Designing a Minibinder for a Flavodoxin Family Protein

The site on this flavodoxin family protein from Campylobacteraceae mixes greasy side chains with exposed loop backbone and several lysines and arginines. A binder has to cover the nonpolar surface while offering partners to any polar groups that it takes out of water.

Target sequence: MKNLVLYDSLTGNTKKVANAIASSLNCDIKGIDEKLNLDDYERVIFGFFVDKGLMSQKAKDIAIKIKDKKVGIFFTLGAEPNSQHADKCKARARDFFEKNSNLVEEIFCSQGAIDPKLIEKMKQIAQNSGQTIEPKREARWSEAASHPDENDLKNAVKAFAKFR

Starting design, a helical minibinder of 77 residues: NNYSSVEEIPDEPVKKLAKFYDVPDYENLSASELREKLLEIFLGFSDEEFDFILDMFSGTPVEKLIELLWDKAFELR

The predicted pose of the binder on its target:
């Protein structure tokens, strides 16, 4: 089975995950801006960062060309991979590819880094409103800046290992 | 606890969230007006803000309000 990892990355989060998957599968990897012949591949593992609940318009313009194939999906999101946000994005992504007669074989969400500047802005707003920030909550916010970490990459590799 | 719409949420969480987002004149606006202002704020979030908001308010008294606003904004965005 000839596999392609095809990804759209803005800040490098999605690219890190894409590289880990492609290295594990020993398959081709391309960004959506690269020259591509989809007919060379029986399976496409498509990766994106979330833009308003799905992929960017630029990514959509490429992804819509994927038809009648086996598809794996991964995306990066600042929210926890098992969150309601992640679940809704998974549903939209599945629907997008299935409507184009693809067989969606796997969907994986990896937590990506949140801009530390945004975290600081939100802390400042909370403090100015008199809200107490609990230590456990502050720790979760700090950890959001460190993703995707080695464990996230390991989990992505595991999710797609069946395509070897 | 088990509310199905933003309109069902008690006024106190609505006012607390409006204070957090520094809605202009939030002390003098009705809860109905505040709900509208809050939805406009959620519709205007960047994807990172949208990602972070559910985690930020998890386990707080405003959690359910955030979830309902988030759900509505997600469908409209």
């Amino acid at each position: 089975m000839k596999n392609l990892v095809l990804y759209d990355s803005l800040t490098g989060n999605t690219k890190k995950v894409a590289n880990a998957i492609a290295s594990s599968l020993n398959c081709d990897i391309k960004g959506i801006d690269e020259k591509l012949n989809l007919d060379d591949y029986e399976r496409v593992i498509f990766g994106f960062f979330v833009d308003k609940g799905l992929m960017s318009q630029k990514a959509k313009d490429i992804a819509i060309k994927i038809k009648d194939k086996k598809v794996g999906i991964f995306f990066t999101l600042g929210a926890e991979p098992n969150s309601q946000h992640a679940d809704k994005c998974k549903a939209r992504a599945r629907d997008f590819f299935e409507k184009n007669s693809n067989l969606v074989e796997e969907i994986f969400c990896s937590q990506g880094a949140i801009d530390p500047k945004l975290i600081e802005k939100m802390k400042q707003i909370a403090q100015n409103s008199g809200q107490t920030i609990e230590p456990k909550r502050e720790a979760r916010w700090s950890e959001a800046a460190s993703h995707p970490d080695e464990n996230d990459l390991k989990n992505a590799v595991k999710a797609f290992a069946k395509f070897r | 606890n088990n509310y199905s719409s933003v309109e069902e949420i008690p006024d106190e969480p609505v006012k607390k969230l409006a204070k957090f987002y520094d809605v202009p004149d939030y002390e003098n606006l009705s809860a109905s007006e505040l709900r509208e202002k809050l939805l406009e704020i959620f519709l205007g979030f960047s994807d990172e803000e949208f990602d972070f908001i559910l985690d930020m308010f998890s386990g707080t008294p405003v959690e359910k309000l955030i979830e309902l606003l988030w759900d509505k904004a997600f469908e409209l965005r």

All structures and changes in binding described here are computed predictions, and none has been confirmed by measurement. Each variant is made from and compared with the parent sequence, meaning the best design so far, and its substitutions carry forward only if it improves on that parent. Substitutions are always in the binder.

1. With E48K, I53L and F57L in helix 3, is the binder predicted to become less sticky? Result: Yes, less sticky in the prediction. Binder E48 hydrogen-bonds to the backbone of target D115 and rests against L118, while I53 and F57 only graze target M122 and Q131. The variant has no reliable bound structure. The charge reversal is a plausible cause, but it is not tested alone.

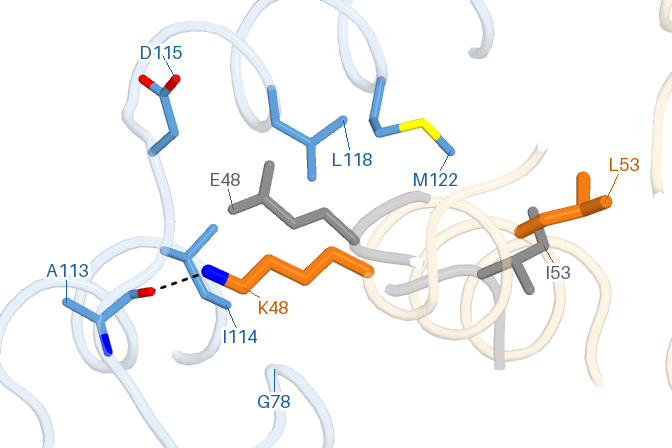
E48K and I53L near target D115, L118 and M122, with old side chains in gray, new ones in orange and target residues in blue. These views use one predicted model apiece and draw its polar contacts as dashes; a bond that most other predictions lack is treated as absent in the text.

2. Would you expect E49R, F50V and M56G to loosen the binder's hold? Result: Yes, the predicted hold loosens. In the parent sequence, E49 forms a salt bridge with target K121, F50 lies against target H85, and M56 contacts target M122, A126 and W141. The variant cannot be placed with confidence. Charge repulsion, lost nonpolar surface and glycine's tendency to destabilize helices could each contribute.

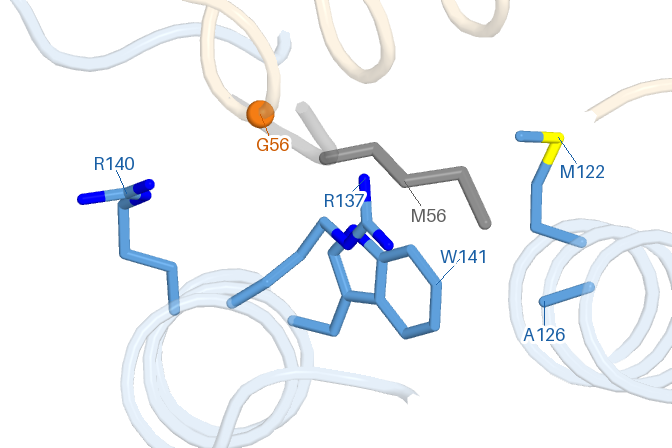
M56G beside target M122, A126, R137 and W141.

3. Is D47A with E48D positive, negative or null for predicted affinity? Result: Negative, most likely. Binder D47 sits near the like charge of target D51 but also hydrogen-bonds to the backbone of target K52. Alanine offers neither the charge nor that side-chain bond, and aspartate at 48 has less reach toward target D115. The new binding geometry is uncertain, and the two effects cannot be separated.

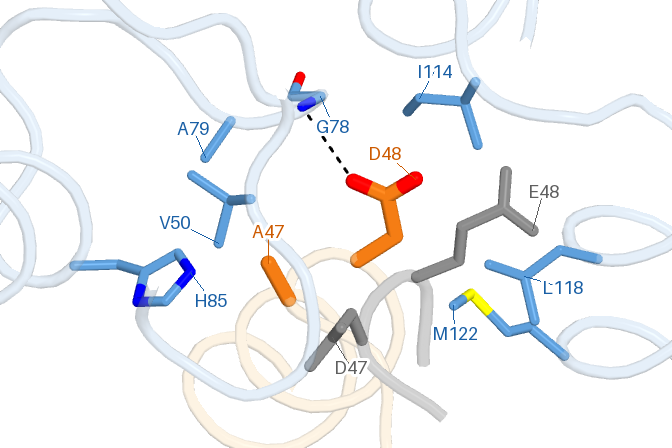
D47A and E48D with target V50, H85, I114 and L118.

4. What would you expect from F74Q in helix 4? Result: Expect roughly unchanged binding. The phenylalanine contacts target G53, H85, K88 and R92, whereas glutamine hydrogen-bonds to the backbone of target K52. The binder shifts, and its D47 leaves target D51 and bonds to the backbone of G53. These gains may offset the lost ring. The parent sequence keeps F74.

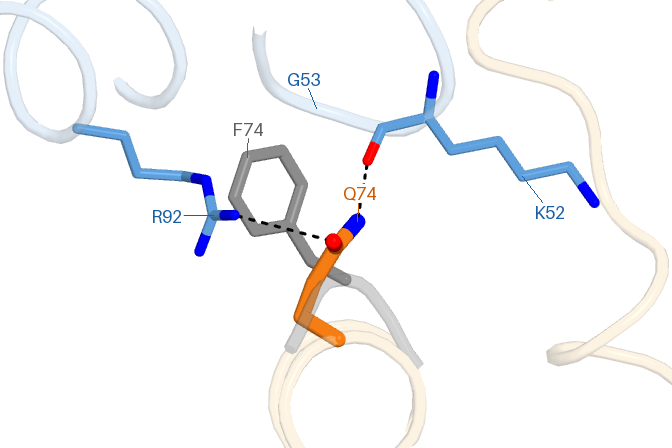
F74Q near target K52, G53 and R92, with the old binder laid onto the new pose.

5. Is F50Y in helix 3 an upgrade? Result: Yes, a predicted upgrade, and it becomes the parent sequence. Both rings lie against target H85, and the added hydroxyl has no evident partner. However, the binder repositions, and its D47 gains hydrogen bonds to target H85 and the backbone of G53. The benefit may therefore be indirect, outweighing the loss of E48's bond to target D115.

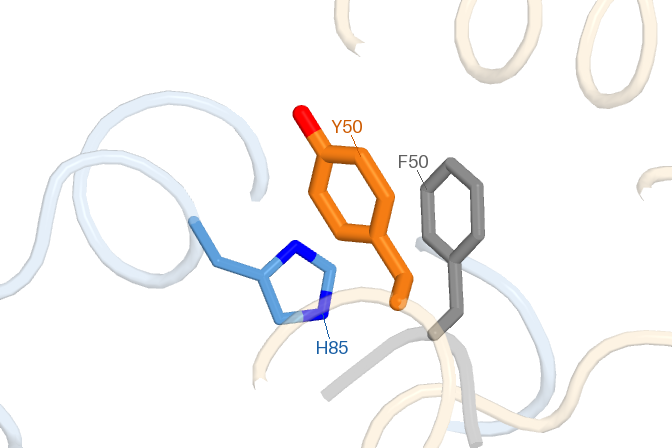
F50Y beside target H85.

6. Is the variant with E48K and D55S expected to keep, gain or lose binding? Result: It is predicted to lose a great deal. Binder E48 now rests on target I114 and L118, and D55 forms salt bridges with target R137 and R140. No dependable complex emerges for the variant. Removing two acids and adding a lysine probably suits this arginine-bearing surface poorly.

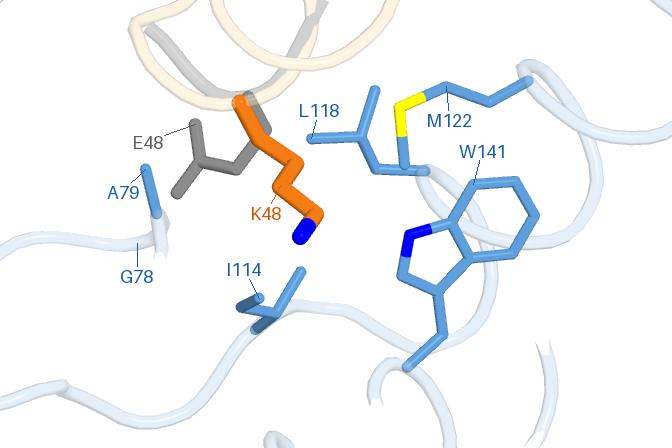
E48K near target G78, A79, I114 and L118.

7. With Y50N and E67H, does the modelled binder become less sticky? Result: Yes, it is predicted to be less sticky. The substitutions remove the ring that meets target H85 and the helix 4 glutamate that hydrogen-bonds to target Q84. Either loss could matter, and the modelled arrangement is too uncertain to show what the replacements do.

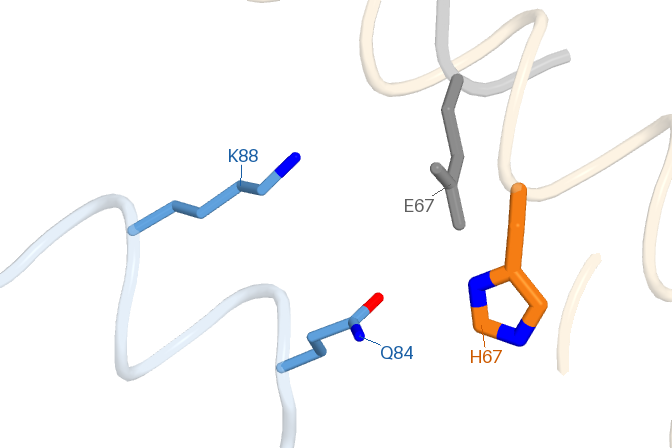
E67H beside target Q84 and K88.

8. Would you expect S46M, Y50N and F74T to loosen the hold? Result: Yes, the computed hold loosens. Binder S46, in a loop, only brushes target L118, but Y50 contacts target H85 and F74 covers target G53, L54 and R92. The variant finds no convincing placement. Giving up two aromatic rings may be costly, although the new methionine could also play a part.

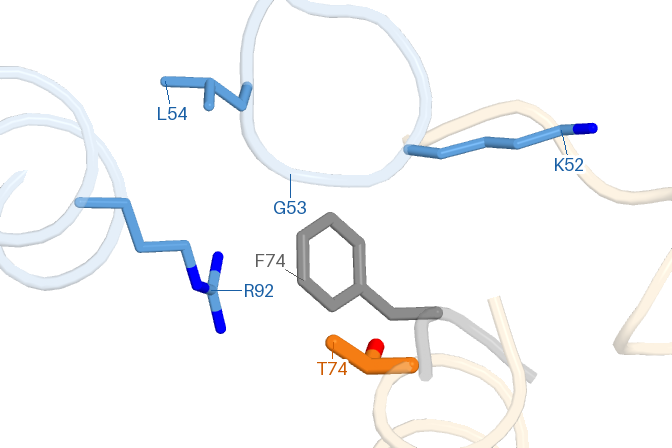
F74T with target K52, G53, L54 and R92.

9. How does Y50H rate for affinity: positive, negative or null? Result: Negative, by prediction. Histidine makes only glancing contact with target H85, where tyrosine sits against it. New contacts elsewhere, including a hydrogen bond from binder D55 to target W141, do not compensate. Since tyrosine also outranks phenylalanine, its full size and hydroxyl seem to matter more than simply having a ring.

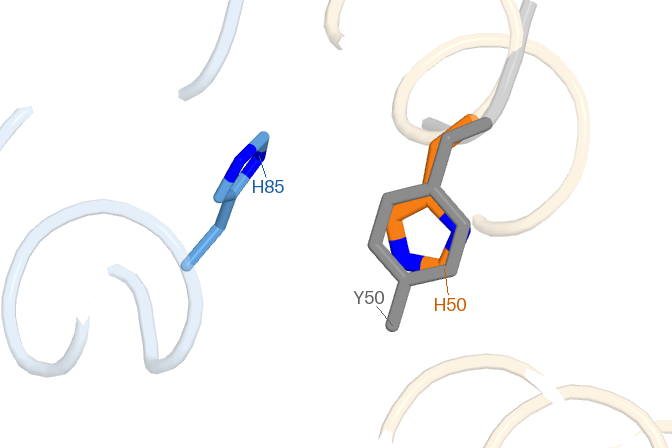
Y50H beside target H85.

10. What would you expect if D47H and F74Y were applied together? Result: Expect much weaker binding. Binder D47 nestles among target V50, K52, L77 and H85, hydrogen-bonding to H85 and the backbones of K52 and G53. Bulkier histidine may not reproduce that network, while tyrosine adds a hydroxyl to the ring beside target G53, L54 and R92. Without a trustworthy structure for the variant, the cause stays open.

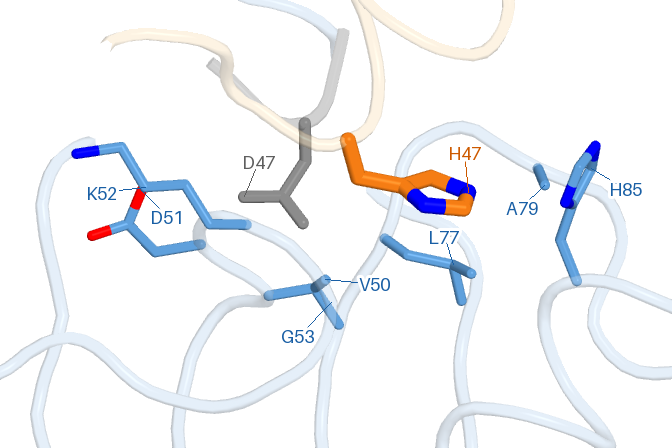
D47H among target V50, K52, G53, L77 and H85.

11. Is E48N an upgrade? Result: No, more of a predicted sidegrade, so E48 stays. Asparagine touches target I114 and L118 just as glutamate does, and binder D55 and M56 pick up contacts with target W141. A negative charge at position 48 thus appears dispensable in this parent sequence.

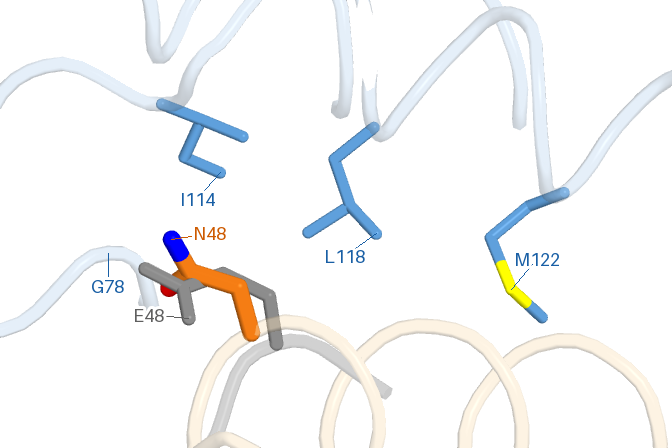
E48N near target G78, I114, L118 and M122.

12. Should E48D, F52L and S58E together keep, gain or lose binding? Result: A large gain is predicted, and all three enter the parent sequence. Binder D48 hydrogen-bonds to the backbone of target G78 and still touches I114. L52 keeps the phenylalanine's contacts with target M122 and W141 and adds I114, L118 and I119, suggesting that a branched side chain fits this greasy patch better. Loop residue 58, previously without a steady partner, forms a salt bridge with target R140 and bonds through its backbone to R137. No single substitution can take the credit.

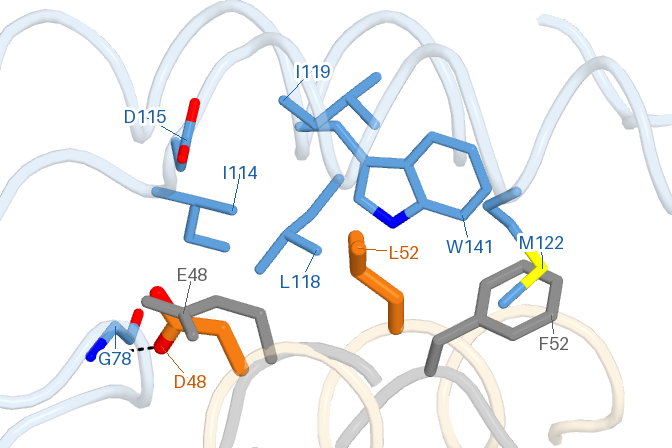
F52L and E48D with target G78, I114, L118, I119, M122 and W141.

13. With F20A, D51V and E58W, is the binder expected to become less sticky? Result: No, about equally sticky in the model, and none is kept. In helix 1, alanine retains contact with target I125 but gives up M122, A126 and Q131. Valine still touches target A79 but lacks the aspartate's hydrogen bonds to A79 and H85. Tryptophan trades the salt bridge with target R140 for contact with E134 and R137. New contacts from binder K16 to target S129 and Q131 may help balance the losses.

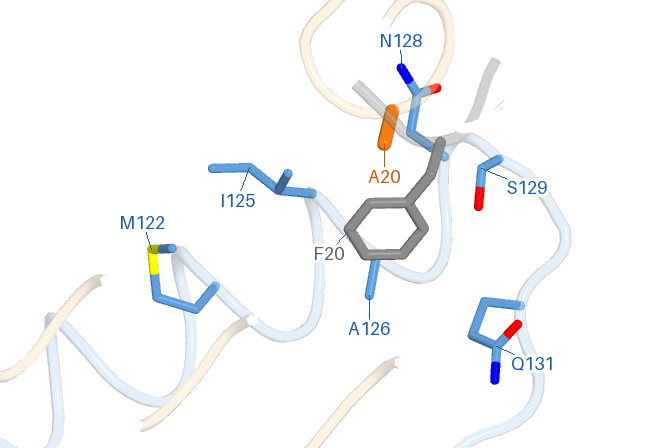
F20A near target M122, I125, A126, N128 and Q131.

14. Would you expect K16L, D47V and D51Q to loosen the hold? Result: Yes, it is predicted to loosen. Binder position 16 has little target contact before or after. V47 keeps touching target V50, L77 and H85, but a backbone bond to target D51 replaces the aspartate's hydrogen-bond network. Binder Q51 meets target A79 and I114 without the old bonds to A79 and H85. The lost polar contacts are a likely explanation.

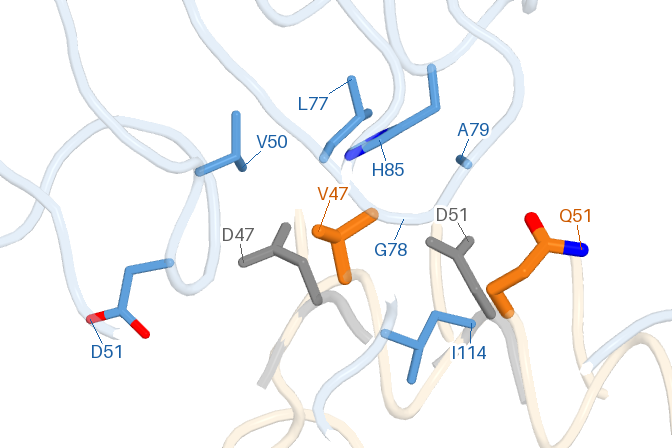
D47V and D51Q with target V50, D51, L77, A79, H85 and I114.

15. Is D47F with F74R positive, negative or null for affinity? Result: Strongly negative, as computed. F47 loses the aspartate's network and merely skims target V50. R74 forms a salt bridge with target D51 in place of the ring's contacts with G53, K88 and R92. Binder D48 and D51 also lose hydrogen bonds to target G78 and H85, respectively, so the disruption appears to spread along helix 3.

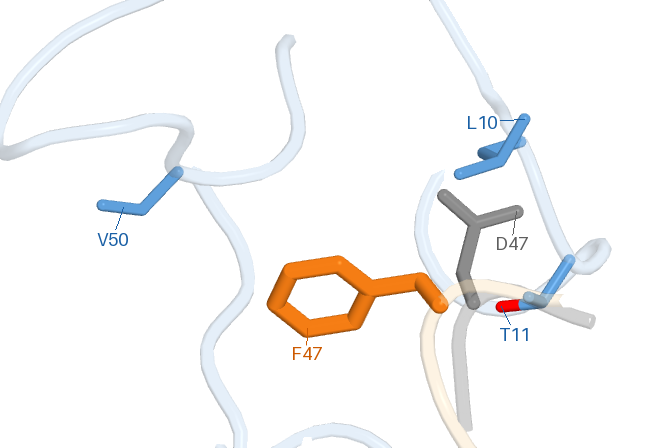
D47F near target L10, T11 and V50, with the old binder laid onto the new pose.

16. What would you expect from D51V combined with R77Q? Result: Expect stronger binding, probably; both join the parent sequence. V51 lies against target G78 and A79, giving up the aspartate's hydrogen bonds. At the binder's end, Q77 touches target K52 as arginine does, but without a like charge. The backbones of binder L43 and F45 now bond to target K52, which D47 releases. D51V also appears in the neutral variant 13, so its own contribution is unclear.

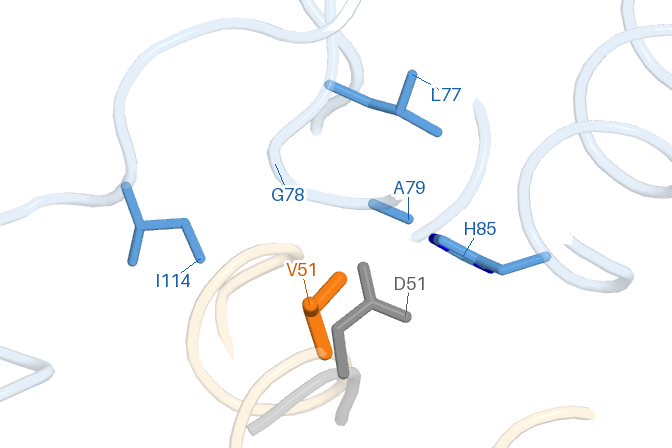
D51V beside target L77, G78, A79 and H85.

17. Is D47Q an upgrade? Result: No, a predicted downgrade. Glutamine preserves the contact with target V50 and the bond to the backbone of G53, and it reaches L77. However, it neither touches nor bonds to target H85, and binder W70 loses H85 too. The longer, neutral side chain seems unable to bridge loop and histidine as aspartate does.

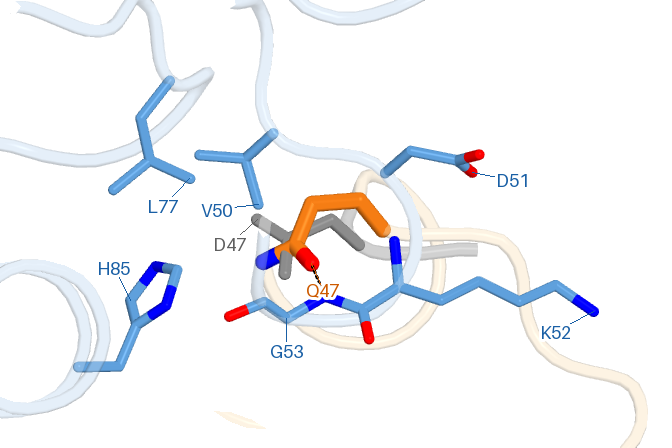
D47Q among target V50, G53, L77 and H85.

18. Is the D47W variant expected to keep, gain or lose binding? Result: It is expected to lose binding. Tryptophan spreads over target L77, G78, A79 and H85 and bonds to the backbones of target D51 and G78. The aspartate's bonds to G53 and H85 disappear, binder Y50 leaves target H85, and V51 leaves target A79. The large ring apparently gains its contacts at its neighbors' expense.

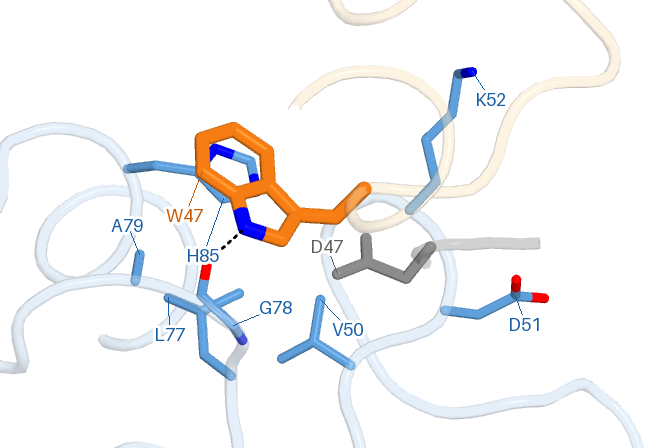
D47W among target D51, L77, G78, A79 and H85.

The best design overall is variant 16, which carries E48D, F50Y, D51V, F52L, S58E and R77Q. It is predicted to bind far better than the starting design, and its interface is modelled with confidence.

Final sequence: NNYSSVEEIPDEPVKKLAKFYDVPDYENLSASELREKLLEIFLGFSDDEYVLILDMFEGTPVEKLIELLWDKAFELQ

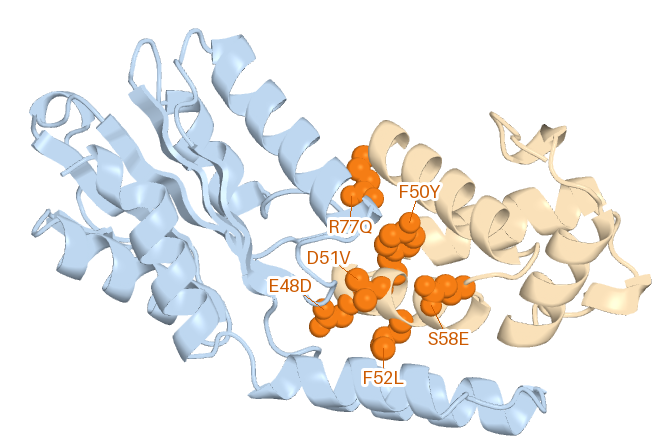
The whole final complex, with the target in pale blue, the binder in pale orange and side chains that differ from the start as orange spheres.

What does this target want from a binder? The predictions favor an interface built around helix 3, with the clearest evidence for aspartate at 47 and tyrosine at 50. D47 links the backbone of target G53 to H85, and every variant replacing it fares worse. Y50, also against target H85, outranks phenylalanine and histidine in single substitutions.

Combined substitutions suggest further preferences: a short polar side chain at 48 beside target loop backbone, leucine at 52 and methionine at 56 around target M122, and acids at 49, 55 and 58 facing target K121 and R140. Valine at 51 and neutral glutamine at 77 are favored as a pair. Binder F20, W70 and F74 add flanking contacts, although position 74 tolerates glutamine in the starting design.

The predictions argue against bulky or uncharged replacements at 47 and smaller side chains at 50. Less directly, they disfavor lysine at 48, arginine at 49, and removing the acid at 55 or the methionine at 56.